# A nanobody against the helix and strand face of ParE

The plasmid stabilization system protein ParE presents a mixed chemical problem at this site. An exposed strand offers backbone hydrogen bonds, while the neighboring helix sets aromatic side chains among acidic and polar ones. A binder has to cover the greasy surface without stranding the charges around it.

Target sequence: MYRISITAQAQAEADAAYAWMYEHISPIFAEKWYQQLFENIETLTRHPNRCPIASESHKFPVEIRELLYGRSKHSKHRILFTVADDVVQILYVRHTARDEEES

Starting nanobody: EVQLQASGGGLVQPGGSLRLSCAASGITVSDSFVSWYRQAPGKQREVVATISKKGTEIYQDSVEGRFTISRDMAKNTVYLQMNSLKPEDTAVYFCNARRADGGGESYWGQGTQVTVSS

Co-folded model of the target and the binder:
């Protein structure tokens, strides 16, 4: 099984998304989204290489993979991570909207 | 009524160890996401470790390998074992529990001071 770490950048992005949803949607929605974020990160303790390589991986000095979660426009996010030895490092948490989807 | 009591802070030399405790009542730690946060003077509060409902441990990269979050379900308590302490770990430490039952509720304990200096 892999150990998980989160960068300060990824944590800041997760907190910003939570704060936005808290203010613009509801506290209940924000709390559920935050819980789901960690549940999805938790799945990376096993078989993280199942996740596809991110399209922007070439822009980084290491291979970057993505895990997409959420089903609604407001909750759909990309968890960007790298795997080194037995550690999955969460690098970014980026919102994705249907009209603004990154390719 | 939900209460979280954080304790175990103190003054320690660099390289030393401390164990923080967060005793919970009114909420079950195994049904919650429980996190330790810290806030240094002039800095934003940051999460340092989280233990999920399933017991998965998630660490900020600056403490990974040095800190260990754990829980004792019989005592309804979450711990943060801090080893190899550095001056930059100096902060007020807070525990936070997020109820996983979909109520959208989170709760904060009072802070406990950790000071790492020679």
């Amino acid at each position: 099984m892999y150990r998980i770490s989160i960068t300060a950048q990824a944590q800041a992005e997760a907190d910003a998304a939570y704060a936005w949803m808290y203010e613009h949607i509801s506290p209940i929605f924000a709390e559920k989204w935050y819980q789901q974020l960690f549940e999805n990160i938790e799945t990376l303790t096993r078989h993280p290489n199942r996740c596809p390589i991110a399209s922007e991986s070439h822009k980084f000095p290491v291979e970057i993979r993505e895990l997409l979660y959420g089903r609604s426009k407001h909750s759909k996010h990309r968890i960007l991570f790298t795997v080194a030895d037995d550690v999955v490092q969460i690098l970014y948490v980026r919102h994705t909207a249907r009209d603004e989807e990154e390719s | 009524e939900v209460q979280l009591q954080a304790s175990g802070g103190g003054l320690v030399q660099p390289g030393g160890s401390l164990r923080l405790s967060c005793a919970a009542s009114g909420i079950t730690v195994s049904d919650s996401f429980v996190s330790w946060y810290r806030q240094a003077p002039g800095k934003q509060r940051e999460v340092v470790a989280t233990i999920s409902k399933k017991g998965t441990e998630i660490y900020q990269d600056s403490v990974e390998g040095r800190f260990t979050i754990s829980r004792d379900m019989a005592k309804n308590t979450v711990y943060l074992q801090m080893n190899s302490l550095k001056p930059e770990d100096t902060a007020v430490y807070f525990c936070n529990a997020r109820r996983a039952d979909g109520g959208g509720e989170s709760y904060w304990g009072q802070g406990t001071q950790v000071t790492v200096s020679s």

All structures and shifts in binding described here came from computation, with none measured. Residues are numbered sequentially along each chain, without an antibody numbering scheme.

At the start, nanobody Y59 and D61 paired with the target strand at I4 and I6, and I58 bridged that strand and target F38. The rest of the CDR contacts lay along the helix, from target E31 to E42.

## CDR1 and CDR2 along the helix

The first mutant combined T50D and T56S in CDR2. T50 had grazed target F38, and T56 had hydrogen-bonded to target E42. The pair was expected to hurt, and no reliable pose emerged. An acid beside an aromatic ring and a lost methyl group were both plausible liabilities.

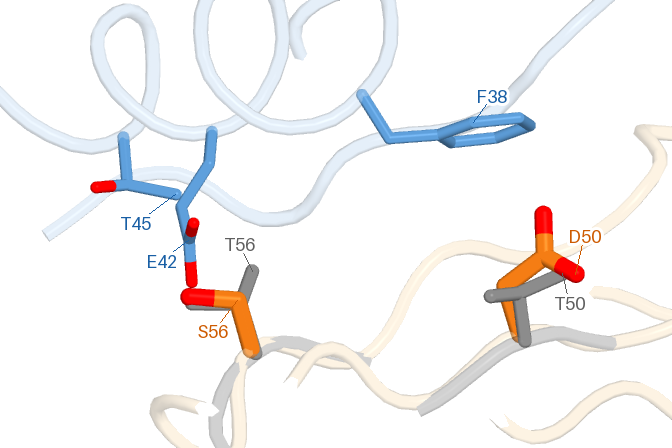
T50D and T56S overlaid on the earlier pose near target F38, E42 and T45, with old side chains gray, new ones orange and target residues blue. Only one of the repeated predictions is pictured each time, with dashes for its possible hydrogen bonds; the text follows the consensus of the predictions, so the two can differ.

F33L changed a CDR1 ring that had rested against target Q35 and F38. It was expected to help greatly and became the running best. Leucine kept the F38 contact, suggesting that a smaller, flexible hydrophobe fitted better against the helix.

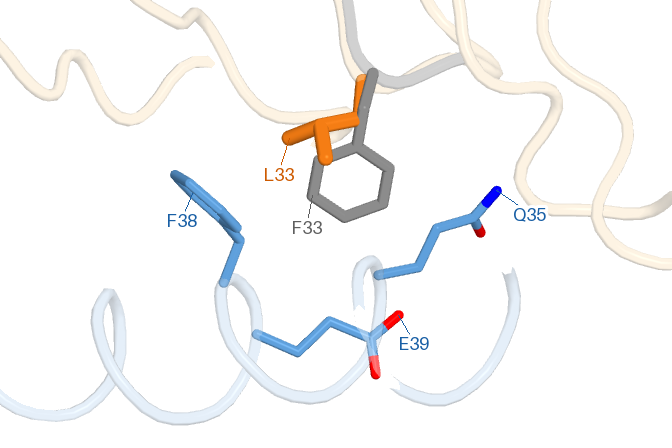
F33L beside target Q35, F38 and E39.

Next came T56W with R98N. T56 had leaned on target E42, while R98 in CDR3 had formed a salt bridge with target E31 and lain against Y34 and Q35. These changes were expected to hurt badly. The complex could not be placed with confidence; tryptophan may have crowded the helix, or asparagine may have covered too little of it.

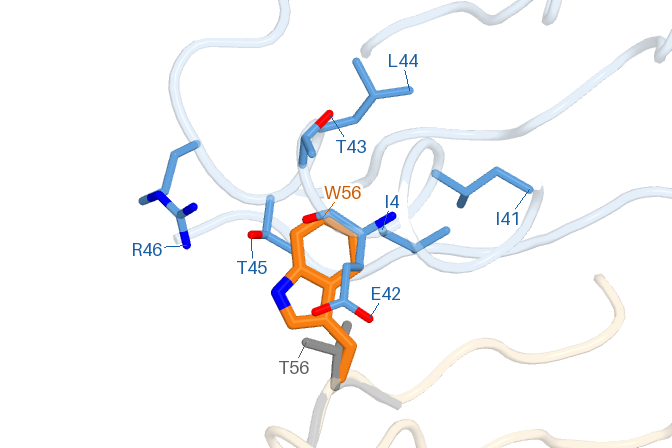
T56W overlaid on the earlier pose near target I41, E42 and T45.

R98L and R99N replaced that same salt-bridging arginine and its neighbor, whose backbone had bonded to target Q35. The mutant was expected to hurt. L98 still covered target E31, Y34 and Q35, but N99 made no lasting contact. Losing the salt bridge or the backbone bond may have outweighed new contacts elsewhere.

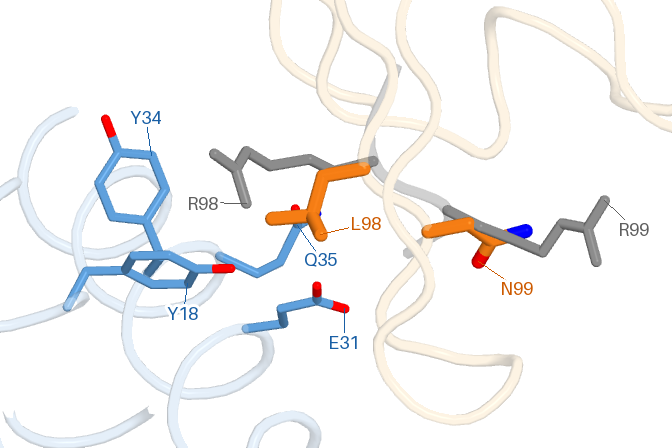
R98L and R99N with target E31, Y34 and Q35.

S52T and K54R both faced target E42, which S52 had hydrogen-bonded and K54 had only brushed. Together they were expected to help, and both were carried forward. T52 kept the bond and added close contact with E42, plausibly through its extra methyl group, while R54 stayed peripheral.

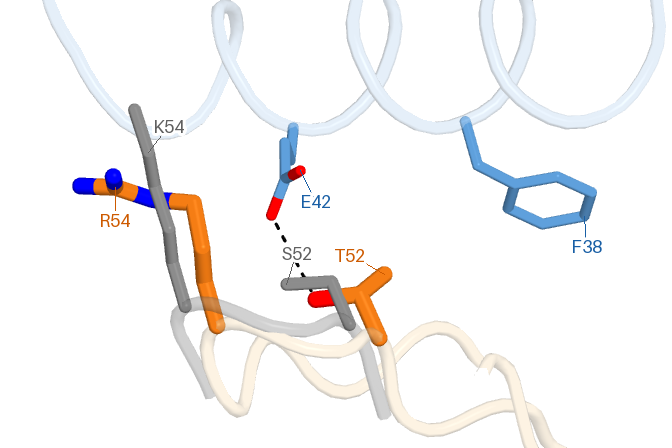
S52T and K54R near target F38 and E42.

R54K then reversed one of those changes, alongside R99T. R54 had skimmed target E42, and the R99 backbone had bonded to target Q35. Binding was expected to stay about level, so neither was kept. K54 settled against E42 and T99 preserved the backbone bond, hinting that the previous gain owed more to T52.

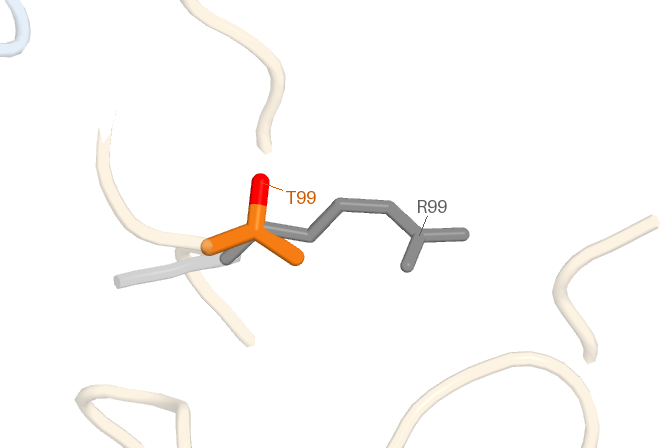
R99T, with no target residue near enough to be drawn.

## CDR3 and the aromatic patch

E57P was paired with R98L. E57 had lightly touched target I4, and R98 now lay against target E31 and Y34 without its salt bridge. This mutant was expected to help and became the running best. L98 kept those contacts and bonded to target Q35 through its backbone, while P57 remained marginal. Nanobody K53 gained a salt bridge to target E39, although D101 came near the like-charged target E31. Proline may have stiffened CDR2 and leucine may have suited the Y34 ring, but their effects were not separated.

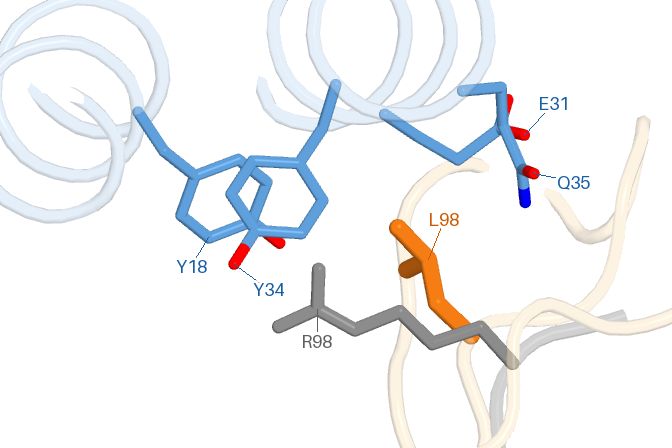
R98L among target Y18, E31, Y34 and Q35.

L33Y put a ring where leucine had been touching target Y34 and F38. It was expected to hurt severely. Tyrosine contacted Q35 and F38, as the original phenylalanine had, and both the K53 salt bridge and the L98 backbone bond disappeared. Its bulk probably disturbed the seating of the neighboring loops.

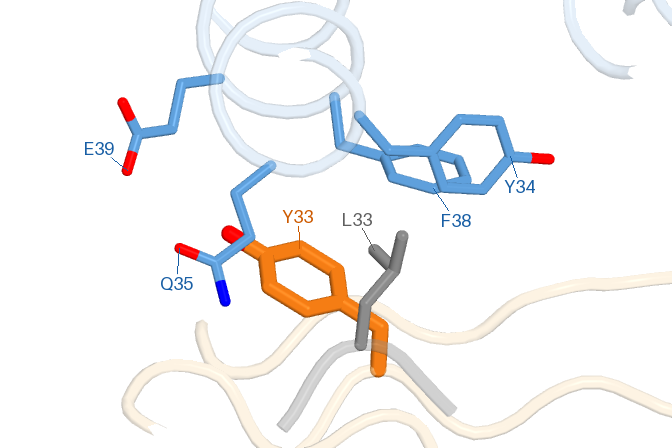
L33Y beside target Y34, Q35, F38 and E39.

A100D added an acid where alanine had just reached target E31 and Q35. Little difference in binding was expected, and the running best stood. D100 lay near the like-charged E31, a repulsion perhaps softened by water at the rim.

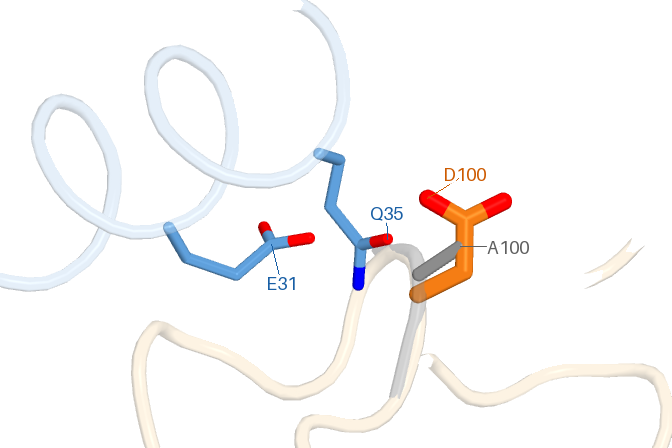
A100D near target E31 and Q35.

The same A100D change was then combined with G104A, at a glycine that had skirted target Y18, Y22, P27, I28 and E31. This combination was expected to hurt. A104 met target P27, and D100 only brushed K32 and Q35. Since A100D alone had been neutral, suspicion fell on G104A, which may have restricted the loop's shape.

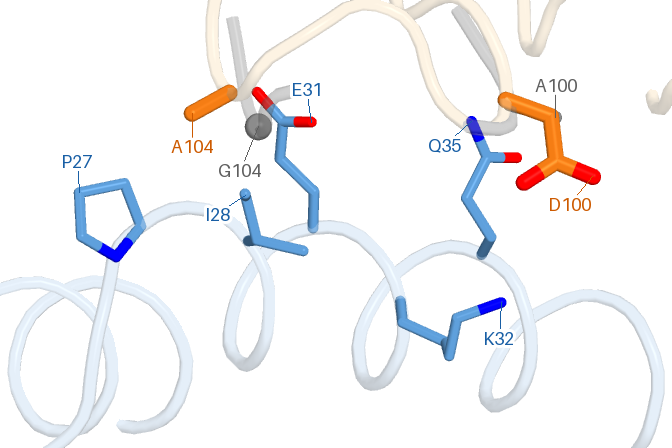
G104A and A100D near target P27, I28, E31, K32 and Q35.

L33Q and L98S made two leucines polar: L33 had covered target Y34 and F38, and L98 had engaged E31, Y34 and Q35. The pair was expected to hurt greatly. Neither new residue held a steady contact, the pose shifted, and even nanobody V47 and I58 lost their contacts with target Q11 and I4, respectively. The aromatic patch apparently needed nonpolar cover.

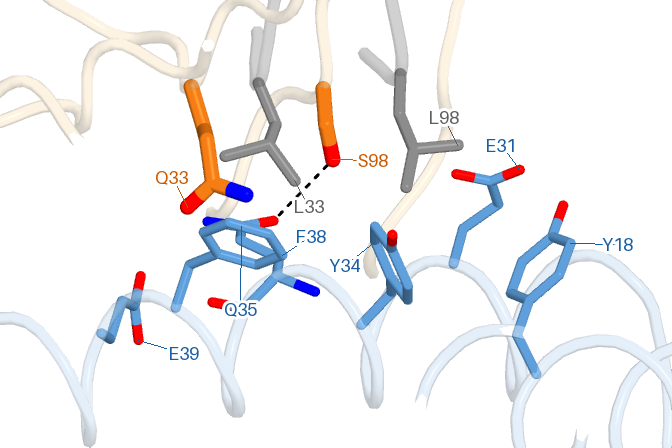
L33Q and L98S with target E31, Y34, Q35 and F38.

G104A returned with E105A, changing the lightly touching glycine and a glutamate with no stable target partner. Again the changes were expected to hurt. Both alanines merely grazed target E31, and the unfavorable approach of nanobody D101 to E31 vanished. The contacts did not explain the loss, though it fitted a preference for glycine at 104.

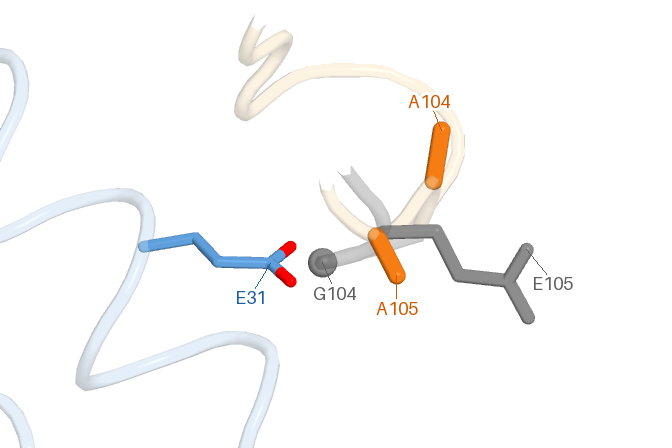
G104A and E105A near target E31, with the old binder overlaid on the new pose.

L33F and T52K altered the leucine on target Y34 and F38 and the threonine bonded to target E42. They were expected to hurt heavily, leaving no trustworthy pose. Phenylalanine had already fared worse than leucine here, and lysine, despite its complementary charge, may have been too long to replace a short hydroxyl contact.

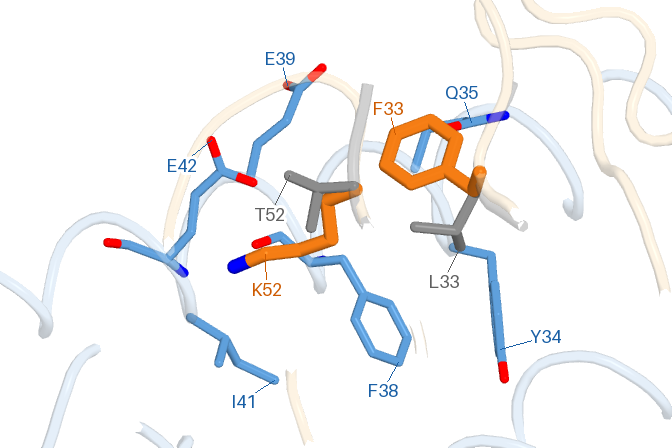
L33F and T52K overlaid on the earlier pose near target Y34, F38 and E42.

## The CDR3 rim and the strand edge

R99G came with D101I. R99 had only glanced off target E31 and Q35, while D101 had formed a salt bridge with target K32 and sat near E31. The expected effect was about neutral, and the mutant was not kept. I101 lost steady contact and the K53 salt bridge went too, but the G99 and G104 backbones bonded to E31. Gains and losses may have cancelled.

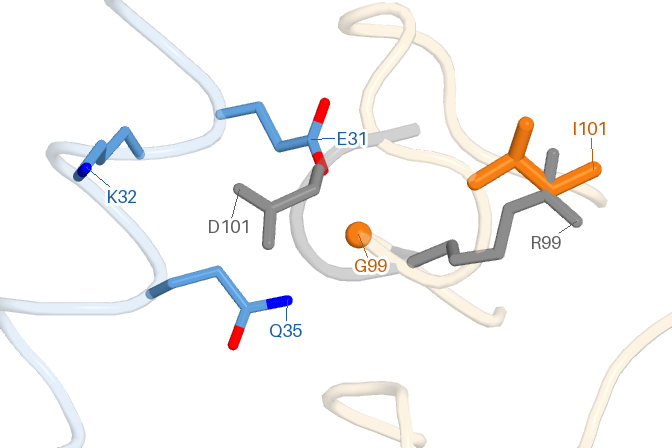
R99G and D101I near target E31, K32 and Q35.

L98Y enlarged the residue that had lain against target E31 and Y34 and bonded to Q35. It was expected to hurt. The nanobody adopted a different pose, with Y98 against target A12, E13 and A16, suggesting that the ring fitted poorly in leucine's place.

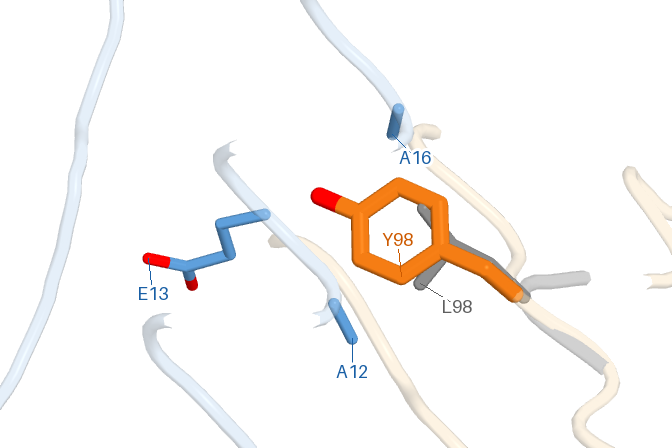
L98Y near target A12, E13 and A16, with the old binder overlaid on the new pose.

Y59R and G103L changed a tyrosine whose backbone had paired with target I4 and I6, and a glycine that had brushed target P27 and I28. The mutant was expected to hurt sharply, and its pose was unresolved. Arginine may have been repelled by target R3, or leucine may have distorted CDR3.

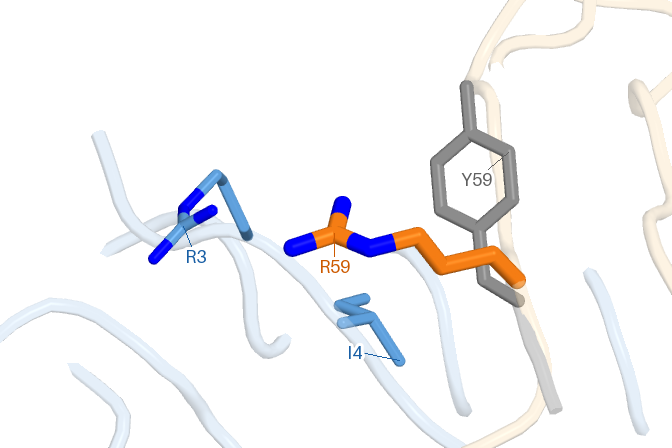
Y59R overlaid on the earlier pose near target R3 and I4.

## What this face of ParE wants

The best design overall carried F33L, S52T, K54R, E57P and R98L. It was predicted to bind far better than the start, with a confidently modelled interface.

Final nanobody: EVQLQASGGGLVQPGGSLRLSCAASGITVSDSLVSWYRQAPGKQREVVATITKRGTPIYQDSVEGRFTISRDMAKNTVYLQMNSLKPEDTAVYFCNALRADGGGESYWGQGTQVTVSS

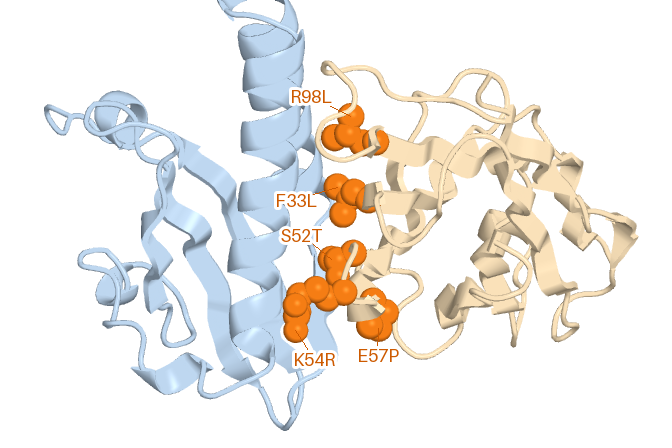
The whole final complex, with the target pale blue, the binder pale orange and side chains that differ from the start shown as orange spheres.

The predictions favored moderate-sized aliphatic cover for target Y34 and F38. Leucine at nanobody position 33 had the clearest support, joined by L98 and I58. Target E42 was best served by short hydroxyl-bearing side chains, with threonine at binder positions 52 and 56. The strand pairing through nanobody Y59 and D61, and the salt bridge from E64 to target R3, were present at both start and finish and looked worth preserving.

Binder positions 54 and 99 to 101 tolerated some variation, and the salt bridges from K53 and D101 appeared replaceable. The predictions argued against aromatic rings at 33 and tyrosine at 98. Evidence from paired changes also cautioned against making both leucines polar, placing an acid at 50, adding long or bulky side chains at 52 or 56, and replacing Y59 or the glycines at 103 and 104.